User: The binder covers a patch of sarcosine oxidase subunit gamma from Rhizobiaceae, formed by a short helix, its flanking loops and nearby strands.

Target: MAYDYQAVHALDGTIGAVPGQRANHLAVHRATAIAVVLAAPGHGAEAAGILVADGAFEARFCGPGEWLVLSEVHAPETLVAELSVRLGAFAFVVDQSHGRVALTLSGPDAARILANGIAVDLHPGAFAVGRAATMLCNHLSVNLARTGVDRFDLVVMRSFAEAFVADLKLMARSHDLSVDFATR

Starting binder: SRKEIVEKYLKIIKELKEAAEELGVDTEEMQNAAPEEYTFPMNKGMSEEELLEAVEKIVKKFKERLQ

Structure prediction before any mutation:
């Protein structure tokens, strides 16, 4: 059996409270391998180019010299090994599959919901499709990527995932929001 | 191919670092502030043409910082 991500157990009780899929939906991903890529000093441009060029992984910008890389198909150890080979001496690769939880928020009110807790301007002209960054949602760090007009991918620390989902539910209380595990 | 694009890109970056050294520009700080405005959460869906354009944008921003 490939490696299973354990953060989902912490959310079981929270997810059961909003059944079904509504206009706005928060999907929790169970089996995502996650790595952090840290550019070696002076090698940010090389690391960025290699990650941009690689079609096998989902790379997301966090900040200067730092990316999250996600895969739905690799075991965590395979993801880290392959990234390490491709990046060589240009970056360090750290397994975070146990340390992070990946989520997707979608729906016509997704940006409005996020704006209730995120101070960064999420207007499409300021945070376009294809942009990603690590920022604060209330007092919790989140990596936010805009993957469609009404679709955002999020990555949070596993230890804060339950609090983060509770915050999102409160941020969405004037909107229809369902929360469930992703079907894959 | 994607491999060829990366190899060409890495060669260009090496050449730009050598040029920056001749100009007295601190390339370490420049490169650690990699072009954050050019993010790719969906990079596996990019064509080779889109990828080449993305890499060329990174090179262009690097060159602008040598000014």
């Amino acid at each position: 059996m490939a490696y299973d991500y354990q953060a989902v157990h912490a959310l079981d009780g929270t997810i059961g409270a909003v059944p079904g899929q509504r206009a706005n939906h928060l999907a929790v991903h169970r089996a995502t391998a996650i790595a952090v890529v840290l550019a070696a000093p002076g090698h940010g441009a090389e690391a960025a180019g290699i990650l941009v060029a690689d079609g096998a992984f989902e790379a997301r910008f966090c900040g200067p010299g730092e990316w999250l890389v996600l895969s739905e198909v690799h075991a965590p150890e395979t993801l880290v090994a392959e990234l390490s080979v491709r990046l060589g001496a240009f970056a360090f690769v750290v397994d975070q599959s146990h340390g992070r939880v990946a989520l997707t928020l979608s729906g016509p009110d997704a940006a409005r919901i996020l704006a209730n807790g995120i101070a960064v301007d999420l207007h499409p002209g300021a945070f376009a499709v294809g942009r990603a960054a690590t920022m604060l949602c209330n007092h919790l760090s989140v990596n936010l990527a805009r993957t469609g007009v009404d679709r955002f991918d999020l990555v949070v620390m596993r230890s804060f995932a339950e609090a983060f989902v509770a915050d999102l539910k409160l941020m969405a209380r004037s909107h229809d929001l369902s929360v469930d595990f992703a079907t894959r | 191919s994607r491999k060829e694009i990366v190899e060409k890109y890495l060669k260009i970056i090496k050449e730009l670092k050598e040029a920056a050294e001749e100009l007295g520009v601190d390339t370490e700080e420049m490169q650690n502030a990699a072009p954050e405005e050019y993010t790719f959460p969906m990079n596996k869906g990019m064509s080779e043409e889109e990828l080449l354009e993305a890499v060329e944008k990174i090179v262009k921003k690097f060159k602008e910082r040598l000014q």

How does it sit there?

Reply: All structures and binding outcomes here are computed, not measured. The binder's first helix lies along the target's A45 to A53, and a long binder loop reaches toward the target's F61 and R131. Every swap is in the binder, and each step is compared with the current lead, initially the starting design.

User: Does K17G with F62I gain or lose affinity?

Reply: It loses a great deal of predicted affinity. In the first helix, K17 forms a salt bridge with the target's E46 and hydrogen-bonds to its G42 backbone; glycine can do neither. F62, in the third helix, rests on the target's A45. The variant has no reliable placement, and either swap could be responsible.

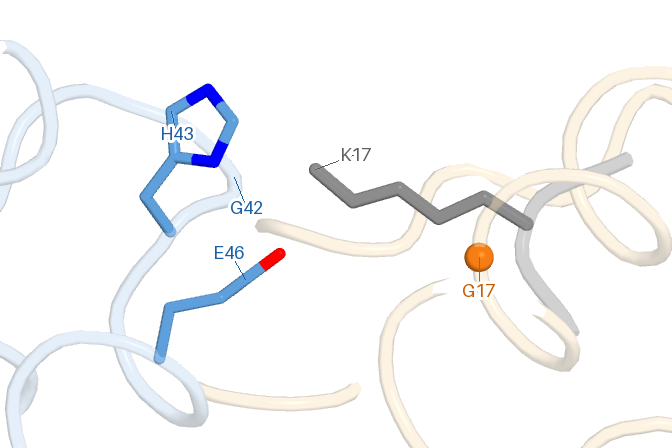
K17G near the target's G42, H43 and E46, with the old side chain gray, the new orange and target residues blue. Throughout, dashed lines are the polar contacts of just the one model drawn; the description keeps to bonds found in a majority of the models.

User: What is the expected outcome of T39G, N43Q and K44R?

Reply: Probably unchanged binding, so the lead stays. In the loop, G39 only grazes the target's F61, Q43 trades a hydrogen bond to the L51 backbone for contact with V52, and R44 loses the salt bridge with E58. New contacts, from binder Q31 to target G42 and binder Y38 to target A48, may compensate.

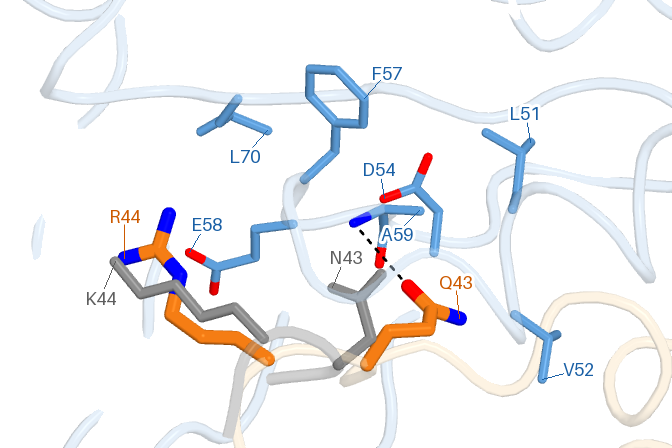
N43Q and K44R near the target's L51, V52 and E58.

User: True or false: R2Y with F40L would outperform the lead.

Reply: False, it is predicted to fall far behind. R2, in the first helix, hydrogen-bonds to the target's A53 backbone, and loop residue F40 leans on its V52. Tyrosine may not reproduce that bond and leucine offers less surface, but the variant's position is too uncertain to tell.

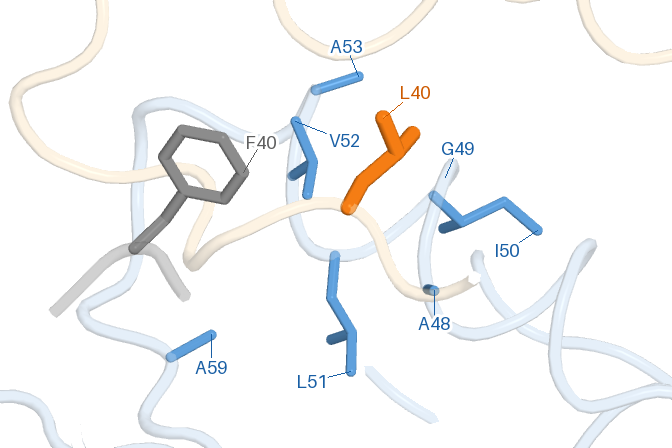
F40L overlaid on the earlier pose, near the target's V52 and A53.

User: Do Y9L, N43F and V55P hurt or help?

Reply: They hurt badly in the model, leaving no dependable pose. Y9 lies over the target's A45 and G49 and hydrogen-bonds to the A45 backbone, while N43 bonds to the L51 backbone. Neither new side chain can form such bonds. Proline may also distort the third helix, where V55 brushes the target's V52.

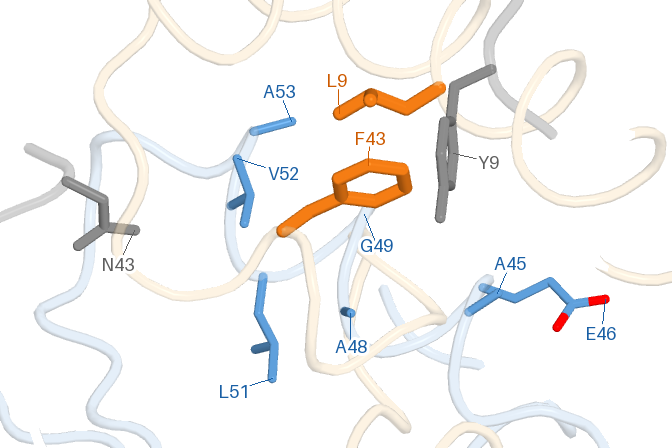
N43F and Y9L overlaid on the earlier pose, near the target's A45, G49 and L51.

User: Do K17A, E36K and E37I tend to improve or spoil binding?

Reply: They are predicted to spoil it severely, with no clear placement. Alanine gives up K17's links to the target's G42 and E46. In the loop, E36 touches the target's F61 and E37 its R131, so the swaps also remove negative charge near an arginine. K17 is a recurring suspect, though not tested alone.

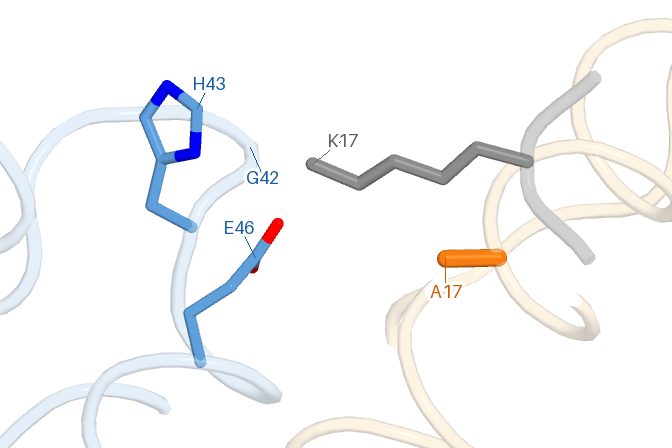
K17A near the target's G42, H43 and E46.

User: What happens if we go with K44E and A54G?

Reply: Predicted binding gets weaker, and the pose becomes uncertain. K44 pairs with the target's E58. Arginine is tolerated without that bridge, so repulsion from glutamate may matter more than the lost pairing. Glycine could also loosen the third helix, where A54 skims the target's V52.

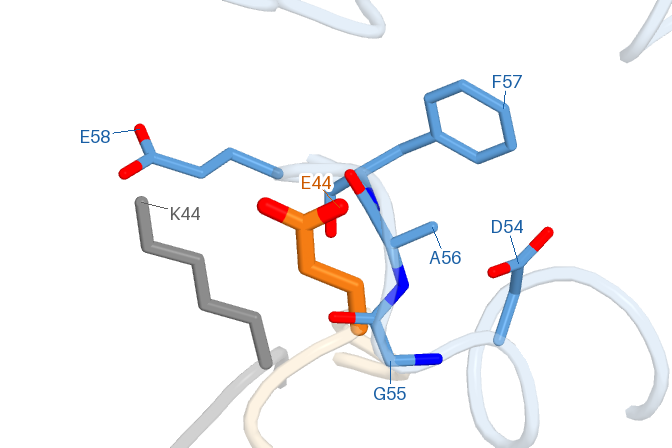
K44E overlaid on the earlier pose, near the target's F57 and E58.

User: Is affinity gained or lost with R2E, N32S and E36M?

Reply: Lost, by prediction. Glutamate cannot donate R2's hydrogen bond to the target's A53 backbone. N32, in the second helix, only grazes the target around G44, and E36 contacts its F61. Without a trustworthy pose, the cause stays open.

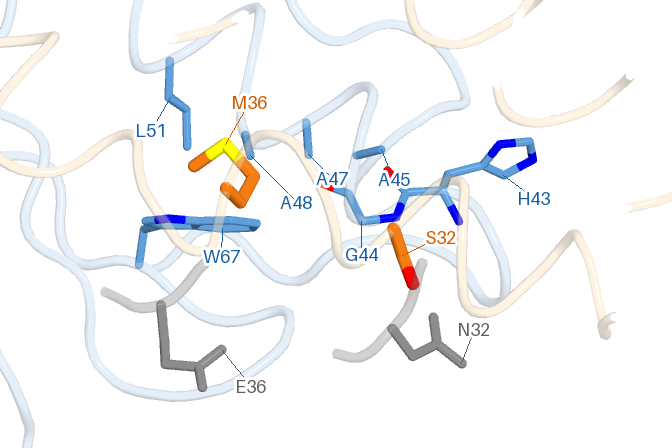
N32S and E36M overlaid on the earlier pose, near the target's H43, G44 and W67.

User: What should we expect from Q31R with P41L?

Reply: Probably diminished binding, with no settled pose. Q31, in the second helix, touches the target's G42, and loop residue P41 nestles against its R60, G130 and A145. Arginine may fit poorly there, or the loop may miss proline's rigidity.

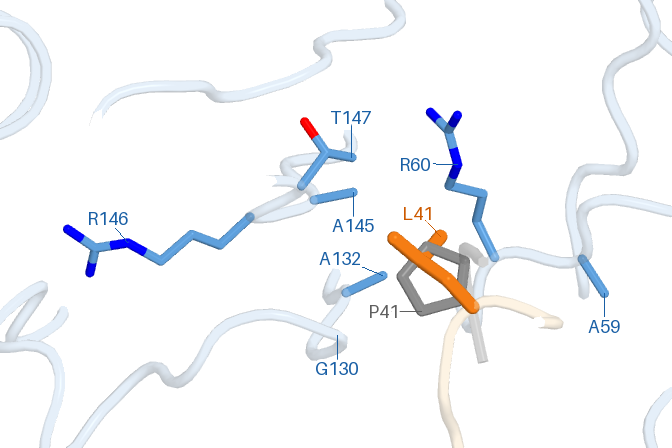
P41L near the target's R60, G130 and A145.

User: True or false: E28D with A34M would beat the lead.

Reply: False, the predictions tie and the lead stays. In the second helix, D28 hydrogen-bonds to the target's G42 backbone, where E28 has no lasting contact. Loop residue M34 reaches the target's A45, whereas alanine only brushes A48. Binder Q31 gains contacts too, yet these additions bring no clear benefit.

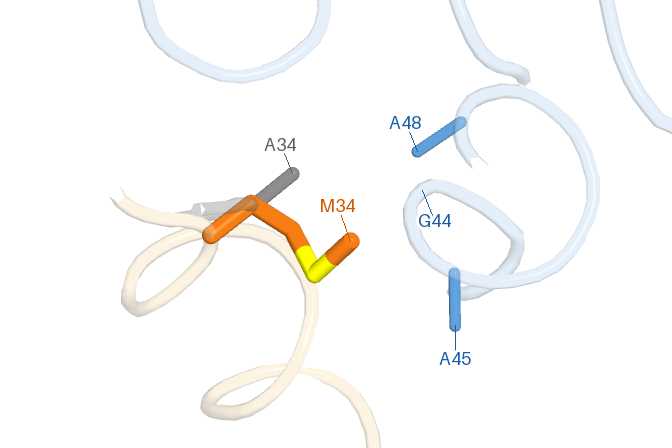
A34M near the target's G44, A45 and A48.

User: Do V6L and G45N hurt or help?

Reply: They help predicted binding, and this becomes the current lead. In the first helix, V6 touches only the target's A53, while leucine spreads across G49, I50 and A53, plausibly covering that nonpolar surface better. Loop position 45 has no steady contact either way. The pose also shifts and binder L10 leaves the target's F90, so leucine cannot take sole credit.

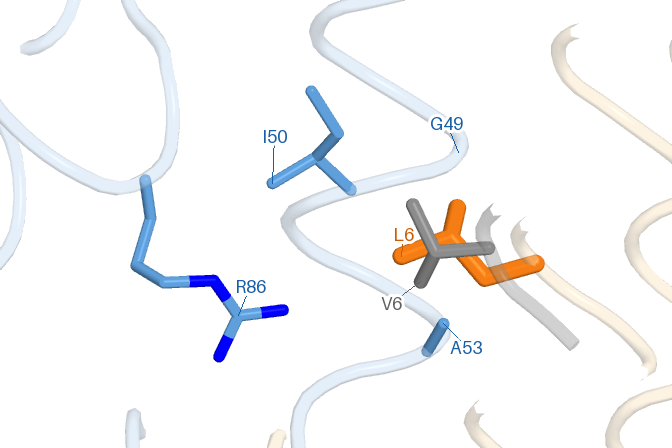
V6L near the target's G49, I50 and A53.

User: Do Q31E and T39N improve or spoil things?

Reply: They improve predicted binding, and both carry forward. In the shifted pose, Q31 rests on the target's G44. Glutamate hydrogen-bonds to the backbone of H43, G44 and A45, where the target's helix begins. Exposed backbone NH groups at a helix start suit a carboxylate, which may outweigh repulsion from the target's nearby E46. Position 39 trades a bond to the target's G130 backbone for contact with F61, and binder P35 and Y38 gain contacts.

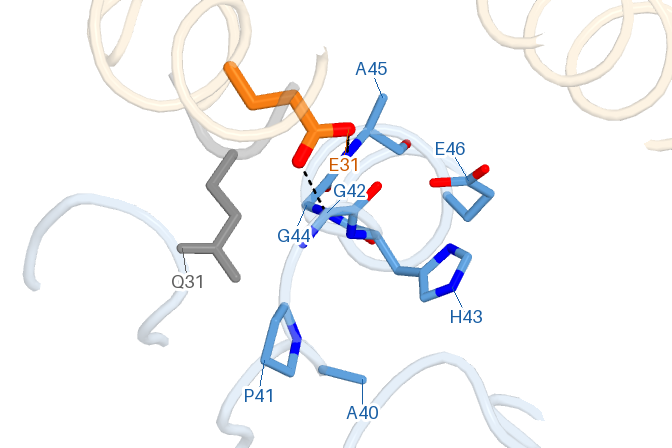
Q31E near the target's H43, G44, A45 and E46.

User: What happens with L52E and V55L?

Reply: Modelled binding improves, giving a new lead. Both sit in the third helix. Leucine at 55 settles against the target's V52, which valine hardly reaches, suggesting a better hydrophobic fit. Position 52 makes no steady target contact, though it could contribute indirectly.

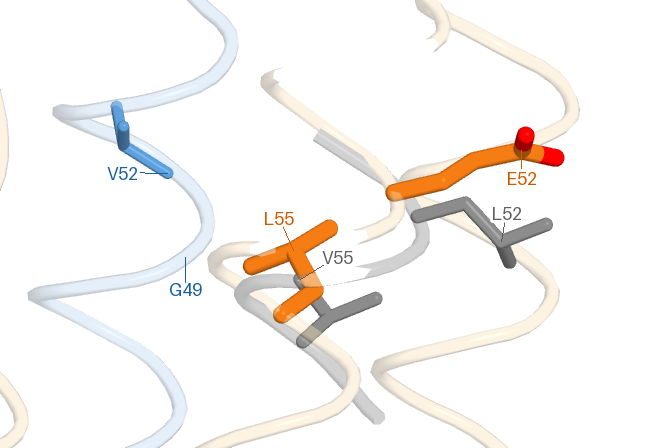
V55L and L52E near the target's G49 and V52.

User: Does the variant with I13F, E31Q and N39T gain or lose affinity?

Reply: It loses heavily in the prediction and has no reliable pose. The reversions remove E31's carboxylate and N39, which in this lead touches the target's F61 and R131 and bonds to its A132 backbone. In the first helix, phenylalanine may also crowd the target's A45 and E46, where I13 fits.

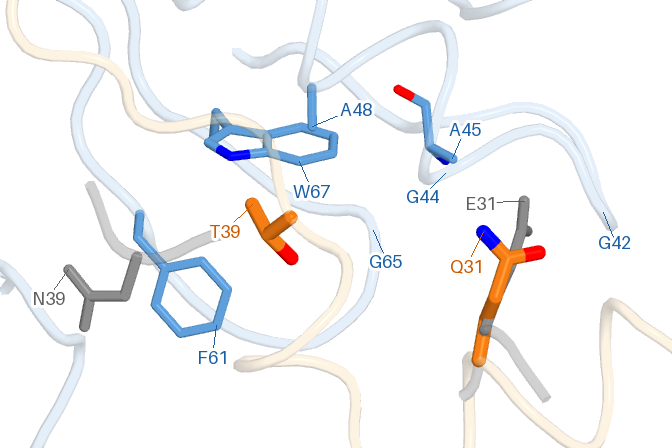
E31Q and N39T overlaid on the earlier pose, near the target's G44, A45 and F61.

User: What is the expected outcome of E31H with P41Y?

Reply: Probably weaker binding. H31 keeps contact with the target's G44 but loses glutamate's backbone bonds. Y41 leans on the target's G130, which proline only grazes here, and bonds to T147, while binder K17 gains a bond to H43. These gains apparently cannot offset the changes at 31 and the contacts lost by binder P35, Y38 and F40.

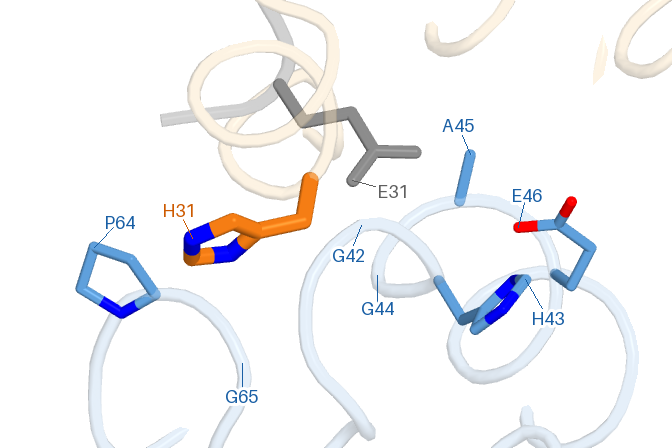
E31H near the target's H43, G44 and A45.

User: True or false: E22K, A34D and K63E would outperform the lead.

Reply: True, in the prediction, and all are kept. They lie in the first helix, loop and third helix respectively. None touches the target steadily before or after, so contacts do not explain the gain.

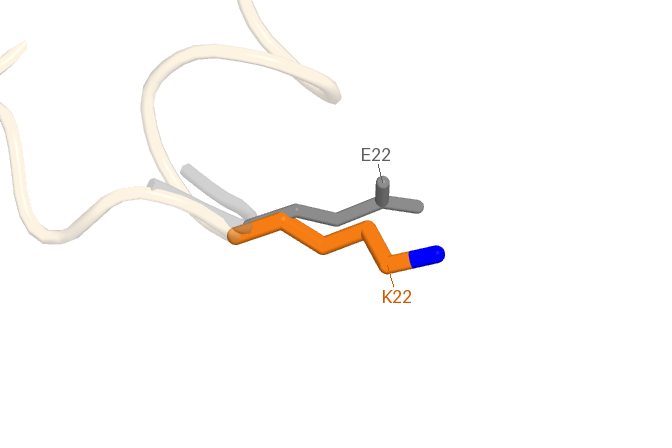
E22K, with no target residue close enough to be drawn.

User: Which design is best overall, and what does this target want?

Reply: That last variant, predicted to bind far better than the start, with a confidently modelled interface. It carries V6L, E22K, Q31E, A34D, T39N, G45N, L52E, V55L and K63E.

Final binder: SRKEILEKYLKIIKELKEAAEKLGVDTEEMENADPEEYNFPMNKNMSEEELEEALEKIVKKFEERLQ

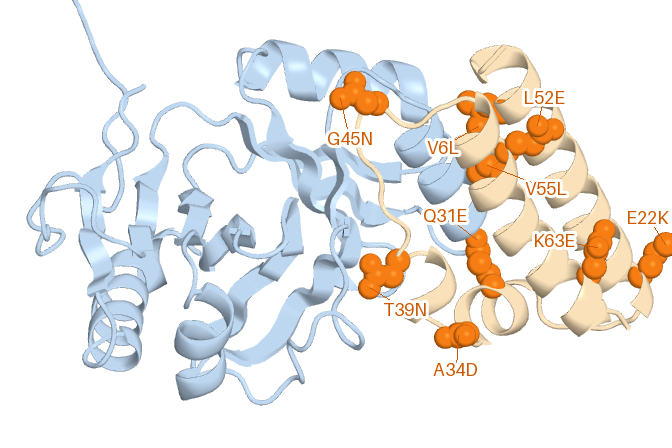
The final complex, with the target pale blue, the binder pale orange and side chains that differ from the start as orange spheres.

The predictions favor nonpolar cover over the target's short helix: binder L6 across G49, I50 and A53, Y9, I13, Y38 and F62 around A45, and M42, L51 and L55 against V52.

They also favor polar partners for exposed target backbone: binder E31 at the helix start, R2 at A53, Y9 at A45, N39 at A132, and K17 at G42, where it also pairs with E46. In the binder's loop, M42 bonds backbone to backbone with the target's A59, and E36 pairs with R131.

They disfavor variants that replace R2, Y9, K17, E31 or P41, enlarge I13, put an acid opposite the target's E58, or put glycine or proline in the third helix. Because swaps come in groups, these preferences are inferences, and extra contacts alone do not guarantee better predicted binding.